Designing a minibinder against a Vibrio DUF2750 protein

The target, a DUF2750 domain-containing protein from Vibrio caribbeanicus: MTKLTSDTQANLELFVAETKASQLVWGMRNEEGWLSCDSSEFENSEVMPFWSSEEDAKEHNIEEWADFKVLEIPLDIFVEDWLLTLAEDGVLVGTNWNAQLEGKEVEPQDLAKMYID

The 94-residue starting binder: QAASREVRVSRRRGANGGEIVIRIRIRPYPHRRIRESLRAGLSPAERARLEEIEAKLERYKGTPNRRYRAVAKVLLAELPDRLDEALAVLDAAQ

The predicted pose of the binder on its target:
Amino acid sequence: MTKLTSDTQANLELFVAETKASQLVWGMRNEEGWLSCDSSEFENSEVMPFWSSEEDAKEHNIEEWADFKVLEIPLDIFVEDWLLTLAEDGVLVGTNWNAQLEGKEVEPQDLAKMYID
Amino acid sequence: QAASREVRVSRRRGANGGEIVIRIRIRPYPHRRIRESLRAGLSPAERARLEEIEAKLERYKGTPNRRYRAVAKVLLAELPDRLDEALAVLDAAQ
Repeated sequence: MTKLTSDTQANLELFVAETKASQLVWGMRNEEGWLSCDSSEFENSEVMPFWSSEEDAKEHNIEEWADFKVLEIPLDIFVEDWLLTLAEDGVLVGTNWNAQLEGKEVEPQDLAKMYID
Repeated sequence: QAASREVRVSRRRGANGGEIVIRIRIRPYPHRRIRESLRAGLSPAERARLEEIEAKLERYKGTPNRRYRAVAKVLLAELPDRLDEALAVLDAAQ
């Protein structure tokens, strides 16, 4: 029951629209910390993926990712604390990666700007 | 120092049946870095803009400008590249 497709720009737009509507962002963490990945697009870059719905995040809760939990983050906390910290650390944001791990990797600064239009 | 503690190799099937190999990490709780050294490299004009931005950030601590303030702070994480954008965001809040 996912709205995510191979149109990664549409998935990014959905990310912003749904998080504004619900005021929630979904990430994955275990007892040791939050899941992040090596970027597939940029050498020596780290990307932390997030989803705009619990169901779309849970599509990834399999195999090597099965020991993570899908957890909500209030949107205000996401923008104020998470995007700031990721920007300071030079970590990209993965937005609504589909089940085949297709999705945008965006700078936290660029994503943040989408929340003041 | 805030780097991931562990690296795992994860393998997934792609849309056409091909294999996607991705390395995943576990990142501890988000924390801030100190950016003081980047201030030292600013030109006088860039410093003046940063000081204007900082004064506006102080003025905008309360609602309703909270979202604009947060976005400006994210933009300032990348000095000096996004100073003009941060100022524009704060000017739009007025």

The site was broad and acidic. The binder's second strand paired with the target's backbone at Trp34, Ser36 and Asp38, near target Trp65 and Leu101. Its third and fourth helices lay against a helical patch including target Leu83, Ala112 and Ile116.

All structures and binding effects here were computed, not measured in a laboratory. Each step edited the baseline, the best design so far. Edited residues are the binder's, and the partners they contact are the target's.

1. Glycine in place of Pro30, with asparagine in place of both Arg67 and Arg82, shifted predicted binding unfavorably. Gly30 lost the packing on target Trp82 and Thr85, while the asparagines gave up salt bridges to Asp76, Glu107 and Asp110. Any of these losses could have mattered.

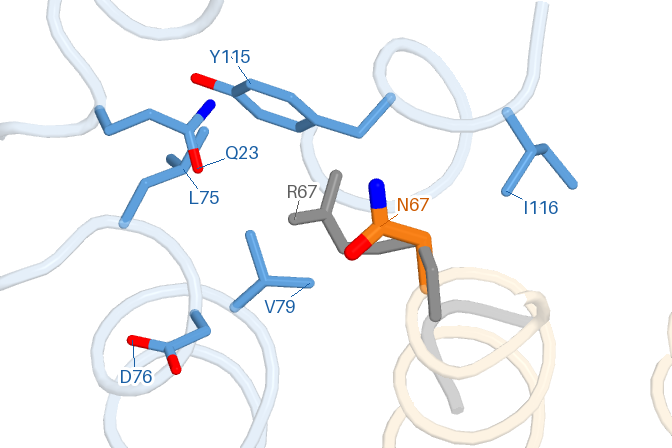
Asparagine in place of Arg67 near target Asp76, Tyr115 and Ile116, with the old side chain gray, the new one orange and target residues blue. Here and below, any dashes link polar atoms that lie close in one sampled model; the description keeps to bonds found in a majority of the models.

2. With threonine in place of Ile22 and Val71, alanine in place of Arg59 and valine in place of Asn65, binding was expected to be poorer. Thr22 lost target Leu101, and Thr71 added a hydrogen bond to Ala112's backbone. The other two positions made no steady contact. Making greasy contacts more polar probably hurt.

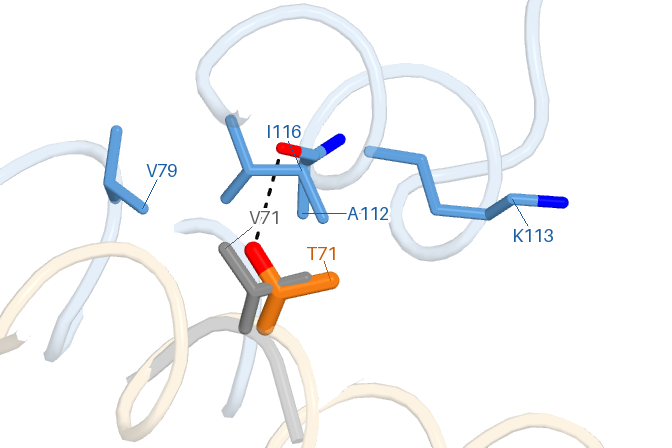
Threonine in place of Val71 beside target Ala112, Lys113 and Ile116.

3. For asparagine in place of Arg23, leucine in place of Ile24, proline in place of Arg32 and aspartate in place of Glu78, predicted affinity went up. Leu24 extended its packing from target Trp65 to Leu35 and Glu64, plausibly a better fit. Asn23 swapped a salt bridge to Asp38 for a hydrogen bond, Pro32 made little contact, and Asp78 lost a hydrogen bond to Gln109. All four edits entered the baseline.

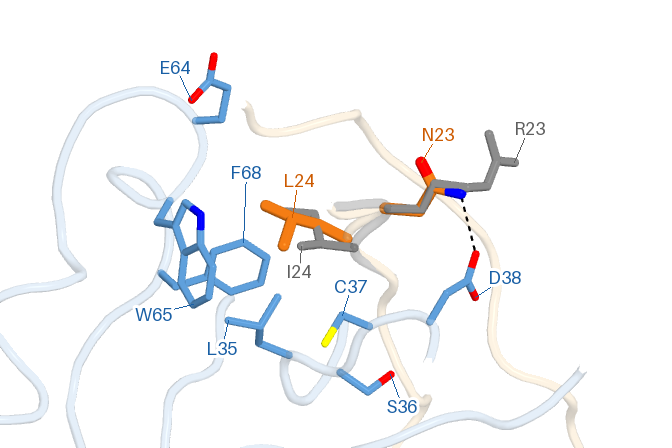
Leucine in place of Ile24 and asparagine in place of Arg23, with target Leu35, Asp38, Glu64 and Trp65.

4. The binder bearing tyrosine in place of Arg8, Arg11 and Arg27, plus threonine in place of Pro32, was predicted to stick far worse than the baseline. The model could not place it reliably. Arg8 had paired with target Asp67, and Arg27 with Glu46 and Asp89, salt bridges that neutral tyrosine cannot make.

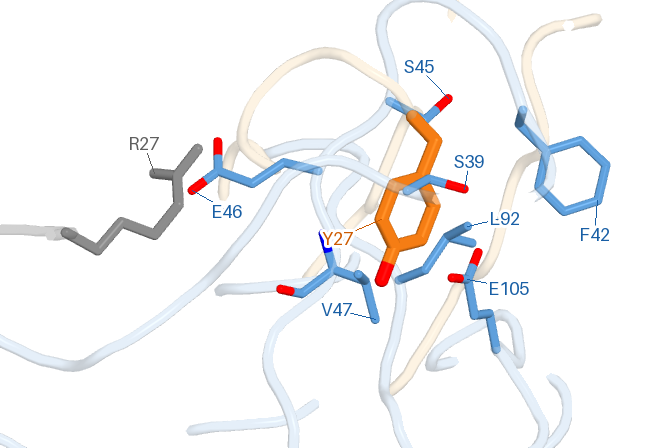
Tyrosine in place of Arg27, overlaid on the baseline pose, with target Phe42, Ser45 and Glu46.

5. Glutamate in place of Leu24, leucine in place of Arg67, histidine in place of Ala70 and lysine in place of Val71 shifted predicted binding very unfavorably. No dependable pose emerged. Likely causes included charging two hydrophobic contacts and removing Arg67's salt bridge to target Asp76.

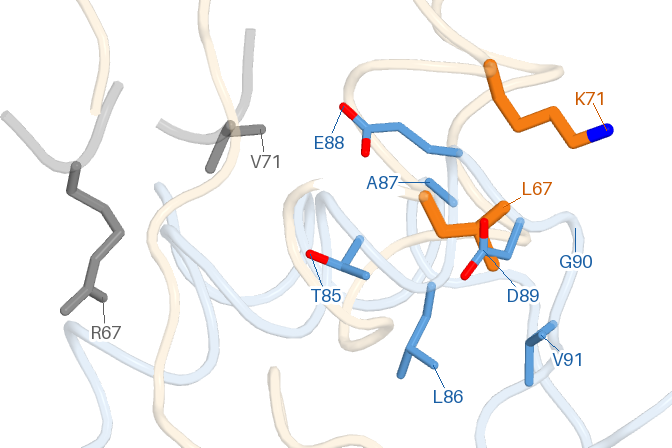
Leucine in place of Arg67 and lysine in place of Val71, overlaid on the baseline pose, with target Thr85 through Val91.

6. With phenylalanine in place of Arg11 and Leu24, and serine in place of Asp78, binding was expected to be comparable. Phe11 reached target Leu101, Phe24 rested on Leu35, Cys37 and Trp65, and Ser78 hydrogen-bonded to Gln109. Binder Arg8 let go of Glu64, perhaps offsetting those gains. The baseline stayed.

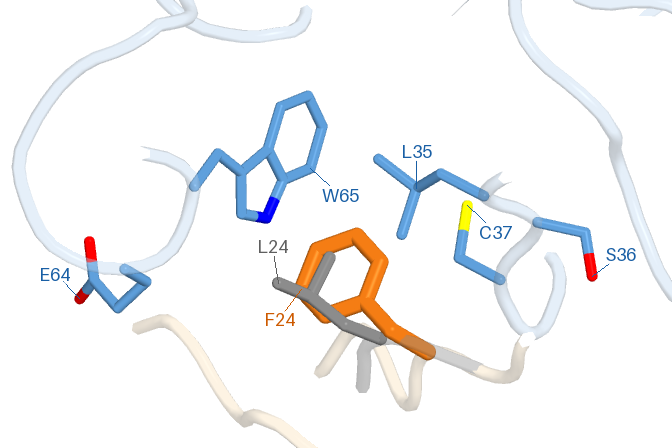
Phenylalanine in place of Leu24 among target Leu35, Cys37 and Trp65.

7. For aspartate in place of Arg82 alone, predicted affinity fell sharply. The binder's position became uncertain. Arginine had bridged target Glu107 and Asp110, so reversing its charge presumably turned attraction into repulsion, despite the nearby Lys113.

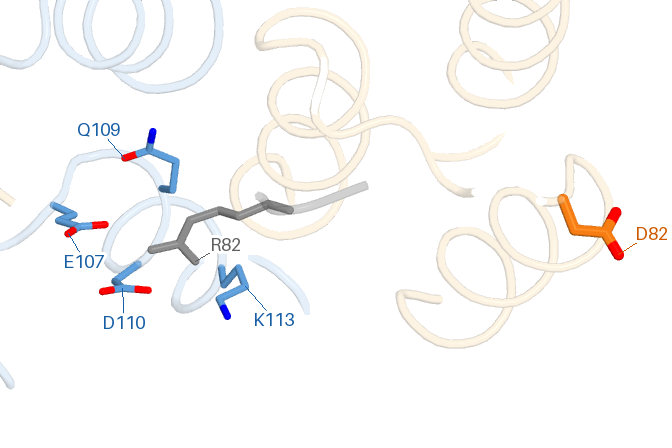
Aspartate in place of Arg82, overlaid on the baseline pose, with target Glu107, Gln109, Asp110 and Lys113.

8. The binder bearing lysine in place of Arg11, histidine in place of Arg25 and glutamate in place of Asp78 was predicted to stick worse. His25 kept the backbone pairing with target Ser36 but lost Glu46 and replaced the Asp38 salt bridge with a hydrogen bond, a plausible cost on an acidic surface. Lys11 and Glu78 only brushed the target.

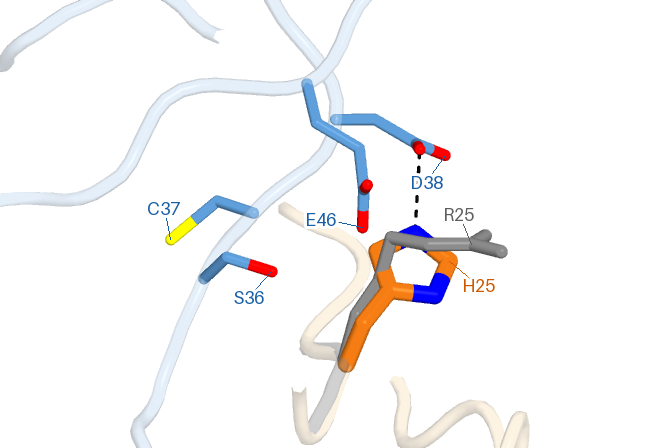
Histidine in place of Arg25 beside target Ser36, Asp38 and Glu46.

9. Methionine in place of Arg12, lysine in place of Arg25, glutamate in place of Arg67 and tyrosine in place of Asp78 shifted predicted binding strongly for the worse. No pose was convincing. Methionine could not replace Arg12's hydrogen bond to target His60, and binder Glu67 would have faced Asp76, although neither effect was isolated.

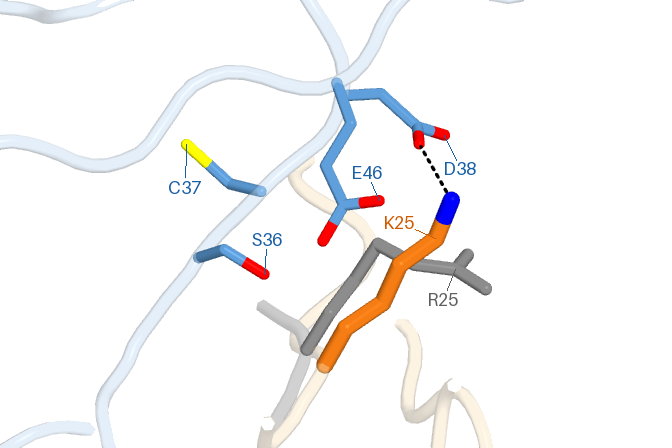
Lysine in place of Arg25 with target Ser36, Asp38 and Glu46.

10. With methionine in place of Gln1, tyrosine in place of Arg11, alanine in place of Pro32 and glycine in place of Ala70, binding was expected to be much poorer. Tyr11 gained target Trp65 and Leu101, but Gly70 only grazed Glu80, and binder Arg8 lost Glu64. Glycine may have loosened the helix, as the contacts hardly explained so large a drop.

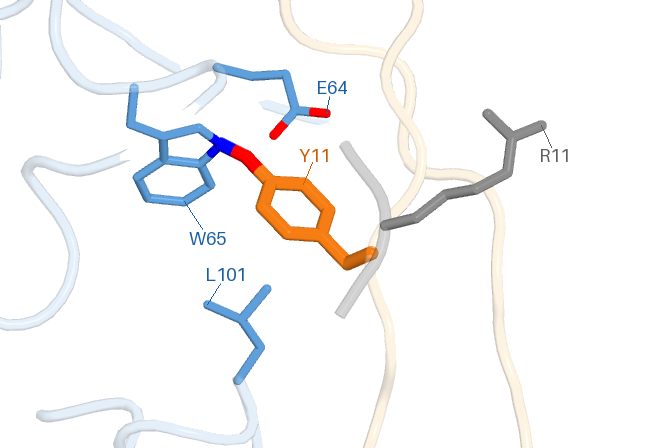
Tyrosine in place of Arg11 near target Glu64, Trp65 and Leu101.

11. For asparagine in place of Gln1, glutamine in place of Arg5 and threonine in place of Asp78, predicted affinity rose. Thr78 hydrogen-bonded to target Gln109 and removed a negative charge near Glu107, which may have helped, though serine had done likewise in a tie. Asn1 and Gln5 made no steady contact, giving up Arg5's salt bridge to target Glu32. All three edits were carried forward.

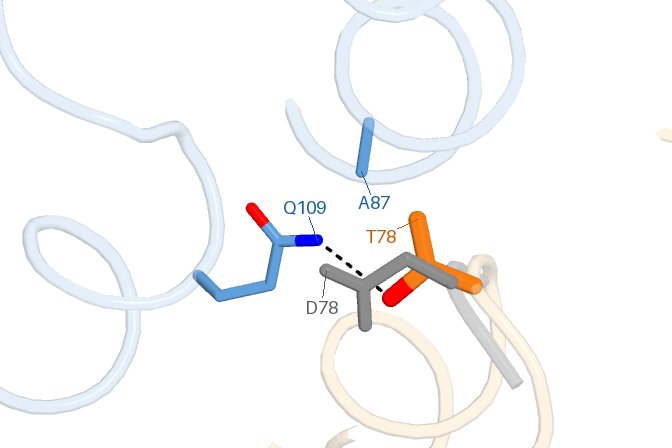
Threonine in place of Asp78 beside target Ala87 and Gln109.

12. The binder bearing valine in place of Ile26, glutamine in place of Pro32, methionine in place of Leu75 and tyrosine in place of Arg82 was predicted to stick far worse. Val26 and Met75 kept their partners, while Gln32 lost target Asp81 and Leu84. Tyr82 hydrogen-bonded to Asp110 but forfeited the salt bridges, again suggesting a need for positive charge there.

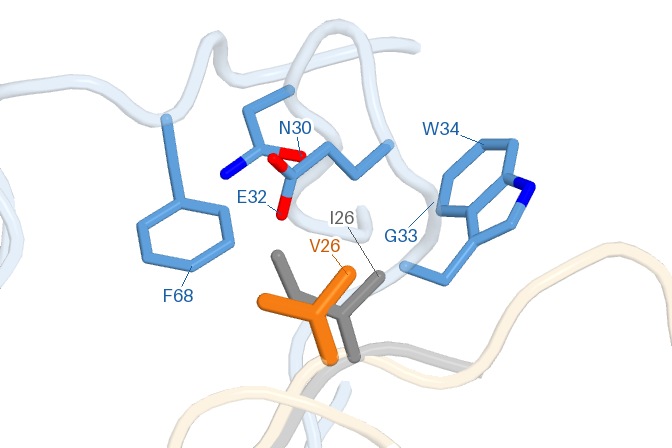
Valine in place of Ile26 near target Glu32, Gly33 and Phe68.

13. Glutamate in place of Val71, on its own, shifted predicted binding very unfavorably. Valine had nestled against target Ala112, Lys113 and Ile116. Glutamate held none of them and the binder moved, probably because burying a charge there was too costly.

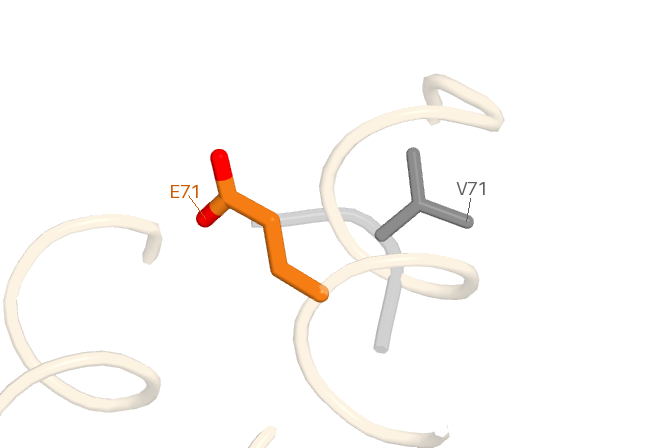
Glutamate in place of Val71, with the earlier binder overlaid on the variant's pose and no target residue close enough to draw.

14. With threonine in place of Gly14, binding was expected to be poorer. Thr14 reached target Glu102, but binder Arg12 traded its His60 hydrogen bond for a Glu63 salt bridge, and binder Ile22 lost Trp97. The added bulk apparently disturbed its neighbors.

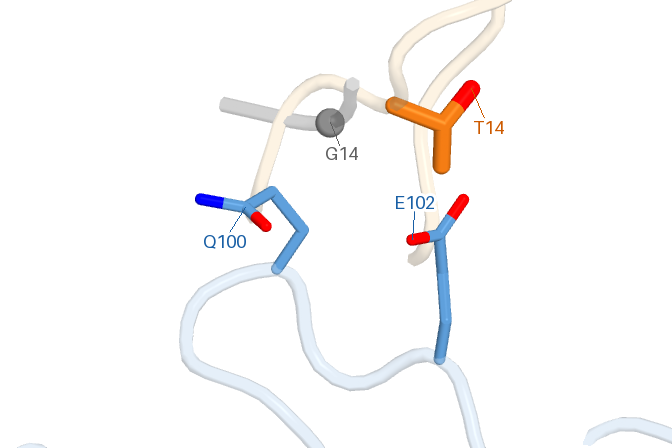
Threonine in place of Gly14 beside target Gln100 and Glu102.

15. For threonine in place of Ile22, arginine in place of Pro32, aspartate in place of Glu51 and arginine in place of Lys73, predicted affinity went down. Thr22 gained a hydrogen bond to target Asp38's backbone but abandoned Trp65, Trp97 and Leu101, a likely cost. Arg32 lost Asp81 and Leu84, and the other edits made little or no contact.

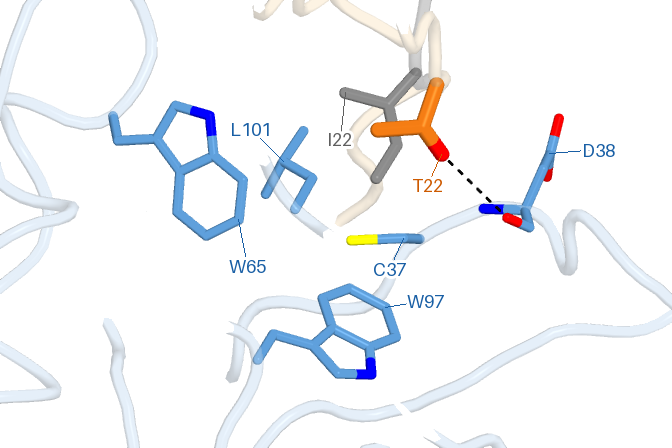
Threonine in place of Ile22 with target Cys37, Asp38, Trp65, Trp97 and Leu101.

16. The binder bearing leucine in place of Ile26 was predicted to stick better, and became the baseline. Leu26 touched the same target residues, Glu32, Gly33 and Phe68, while binder Arg27 gained packing on Asp89 and Pro30 on Asp81. Leucine's different branching may have let the neighboring loop settle closer.

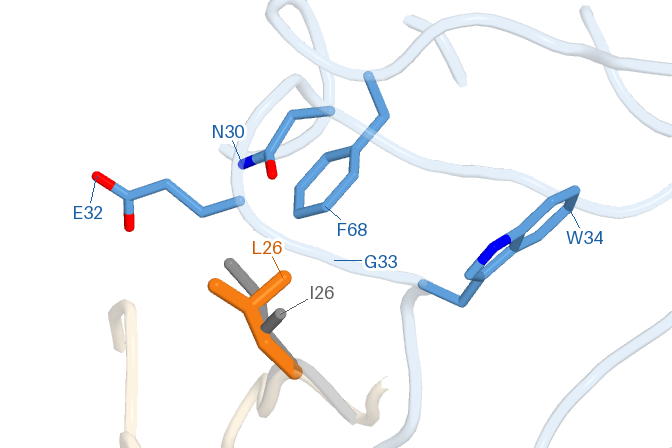
Leucine in place of Ile26 near target Glu32, Gly33 and Phe68.

17. Serine in place of Pro30 shifted predicted binding heavily for the worse. Proline had packed on target Asp81, Trp82 and Thr85, whereas serine merely skimmed Thr85. Binder Arg33 and Arg35 also lost salt bridges to Asp89 and Glu88, suggesting that the rigid ring had organized the loop.

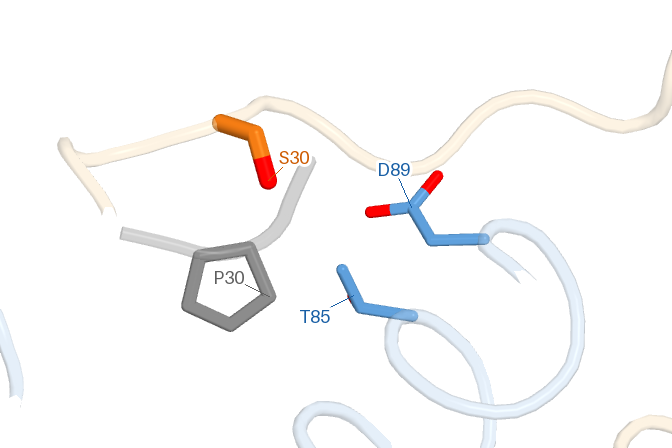
Serine in place of Pro30, with the earlier binder overlaid on the variant's pose, near target Thr85 and Asp89.

The best design came from step 16 and combined the edits of steps 3, 11 and 16. It had a confidently modelled interface and was predicted to bind far better than the start.

Its sequence: NAASQEVRVSRRRGANGGEIVINLRLRPYPHPRIRESLRAGLSPAERARLEEIEAKLERYKGTPNRRYRAVAKVLLATLPDRLDEALAVLDAAQ

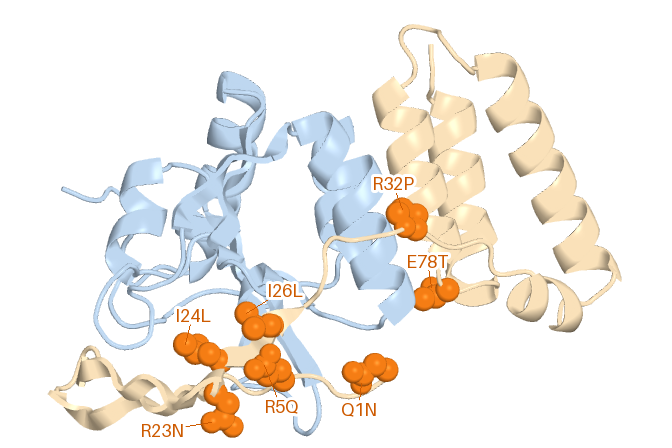
The final complex, with the target pale blue, the binder pale orange and side chains that differ from the start as orange spheres.

The predictions favored a binder that paired with the target's strand and placed hydrophobic side chains alongside it: Ile22 toward target Trp97 and Leu101, Leu24 toward Leu35 and Trp65, and Leu26 toward Phe68. They also favored binder Pro30 against target Trp82, and the small, nonpolar Val71 against target Ala112 and Ile116.

Around those contacts, they favored arginines facing the target's acids. The clearest case was binder Arg82, beside target Glu107 and Asp110. Support for binder arginines 8, 12, 25, 27 and 67, and for a small neutral hydroxyl at 78, came only from combined edits.

The predictions argued against an acid at binder position 71 or 82, losing proline at 30 and adding bulk at 14, and more tentatively against polar residues at 22 or 24 and glycine at 70.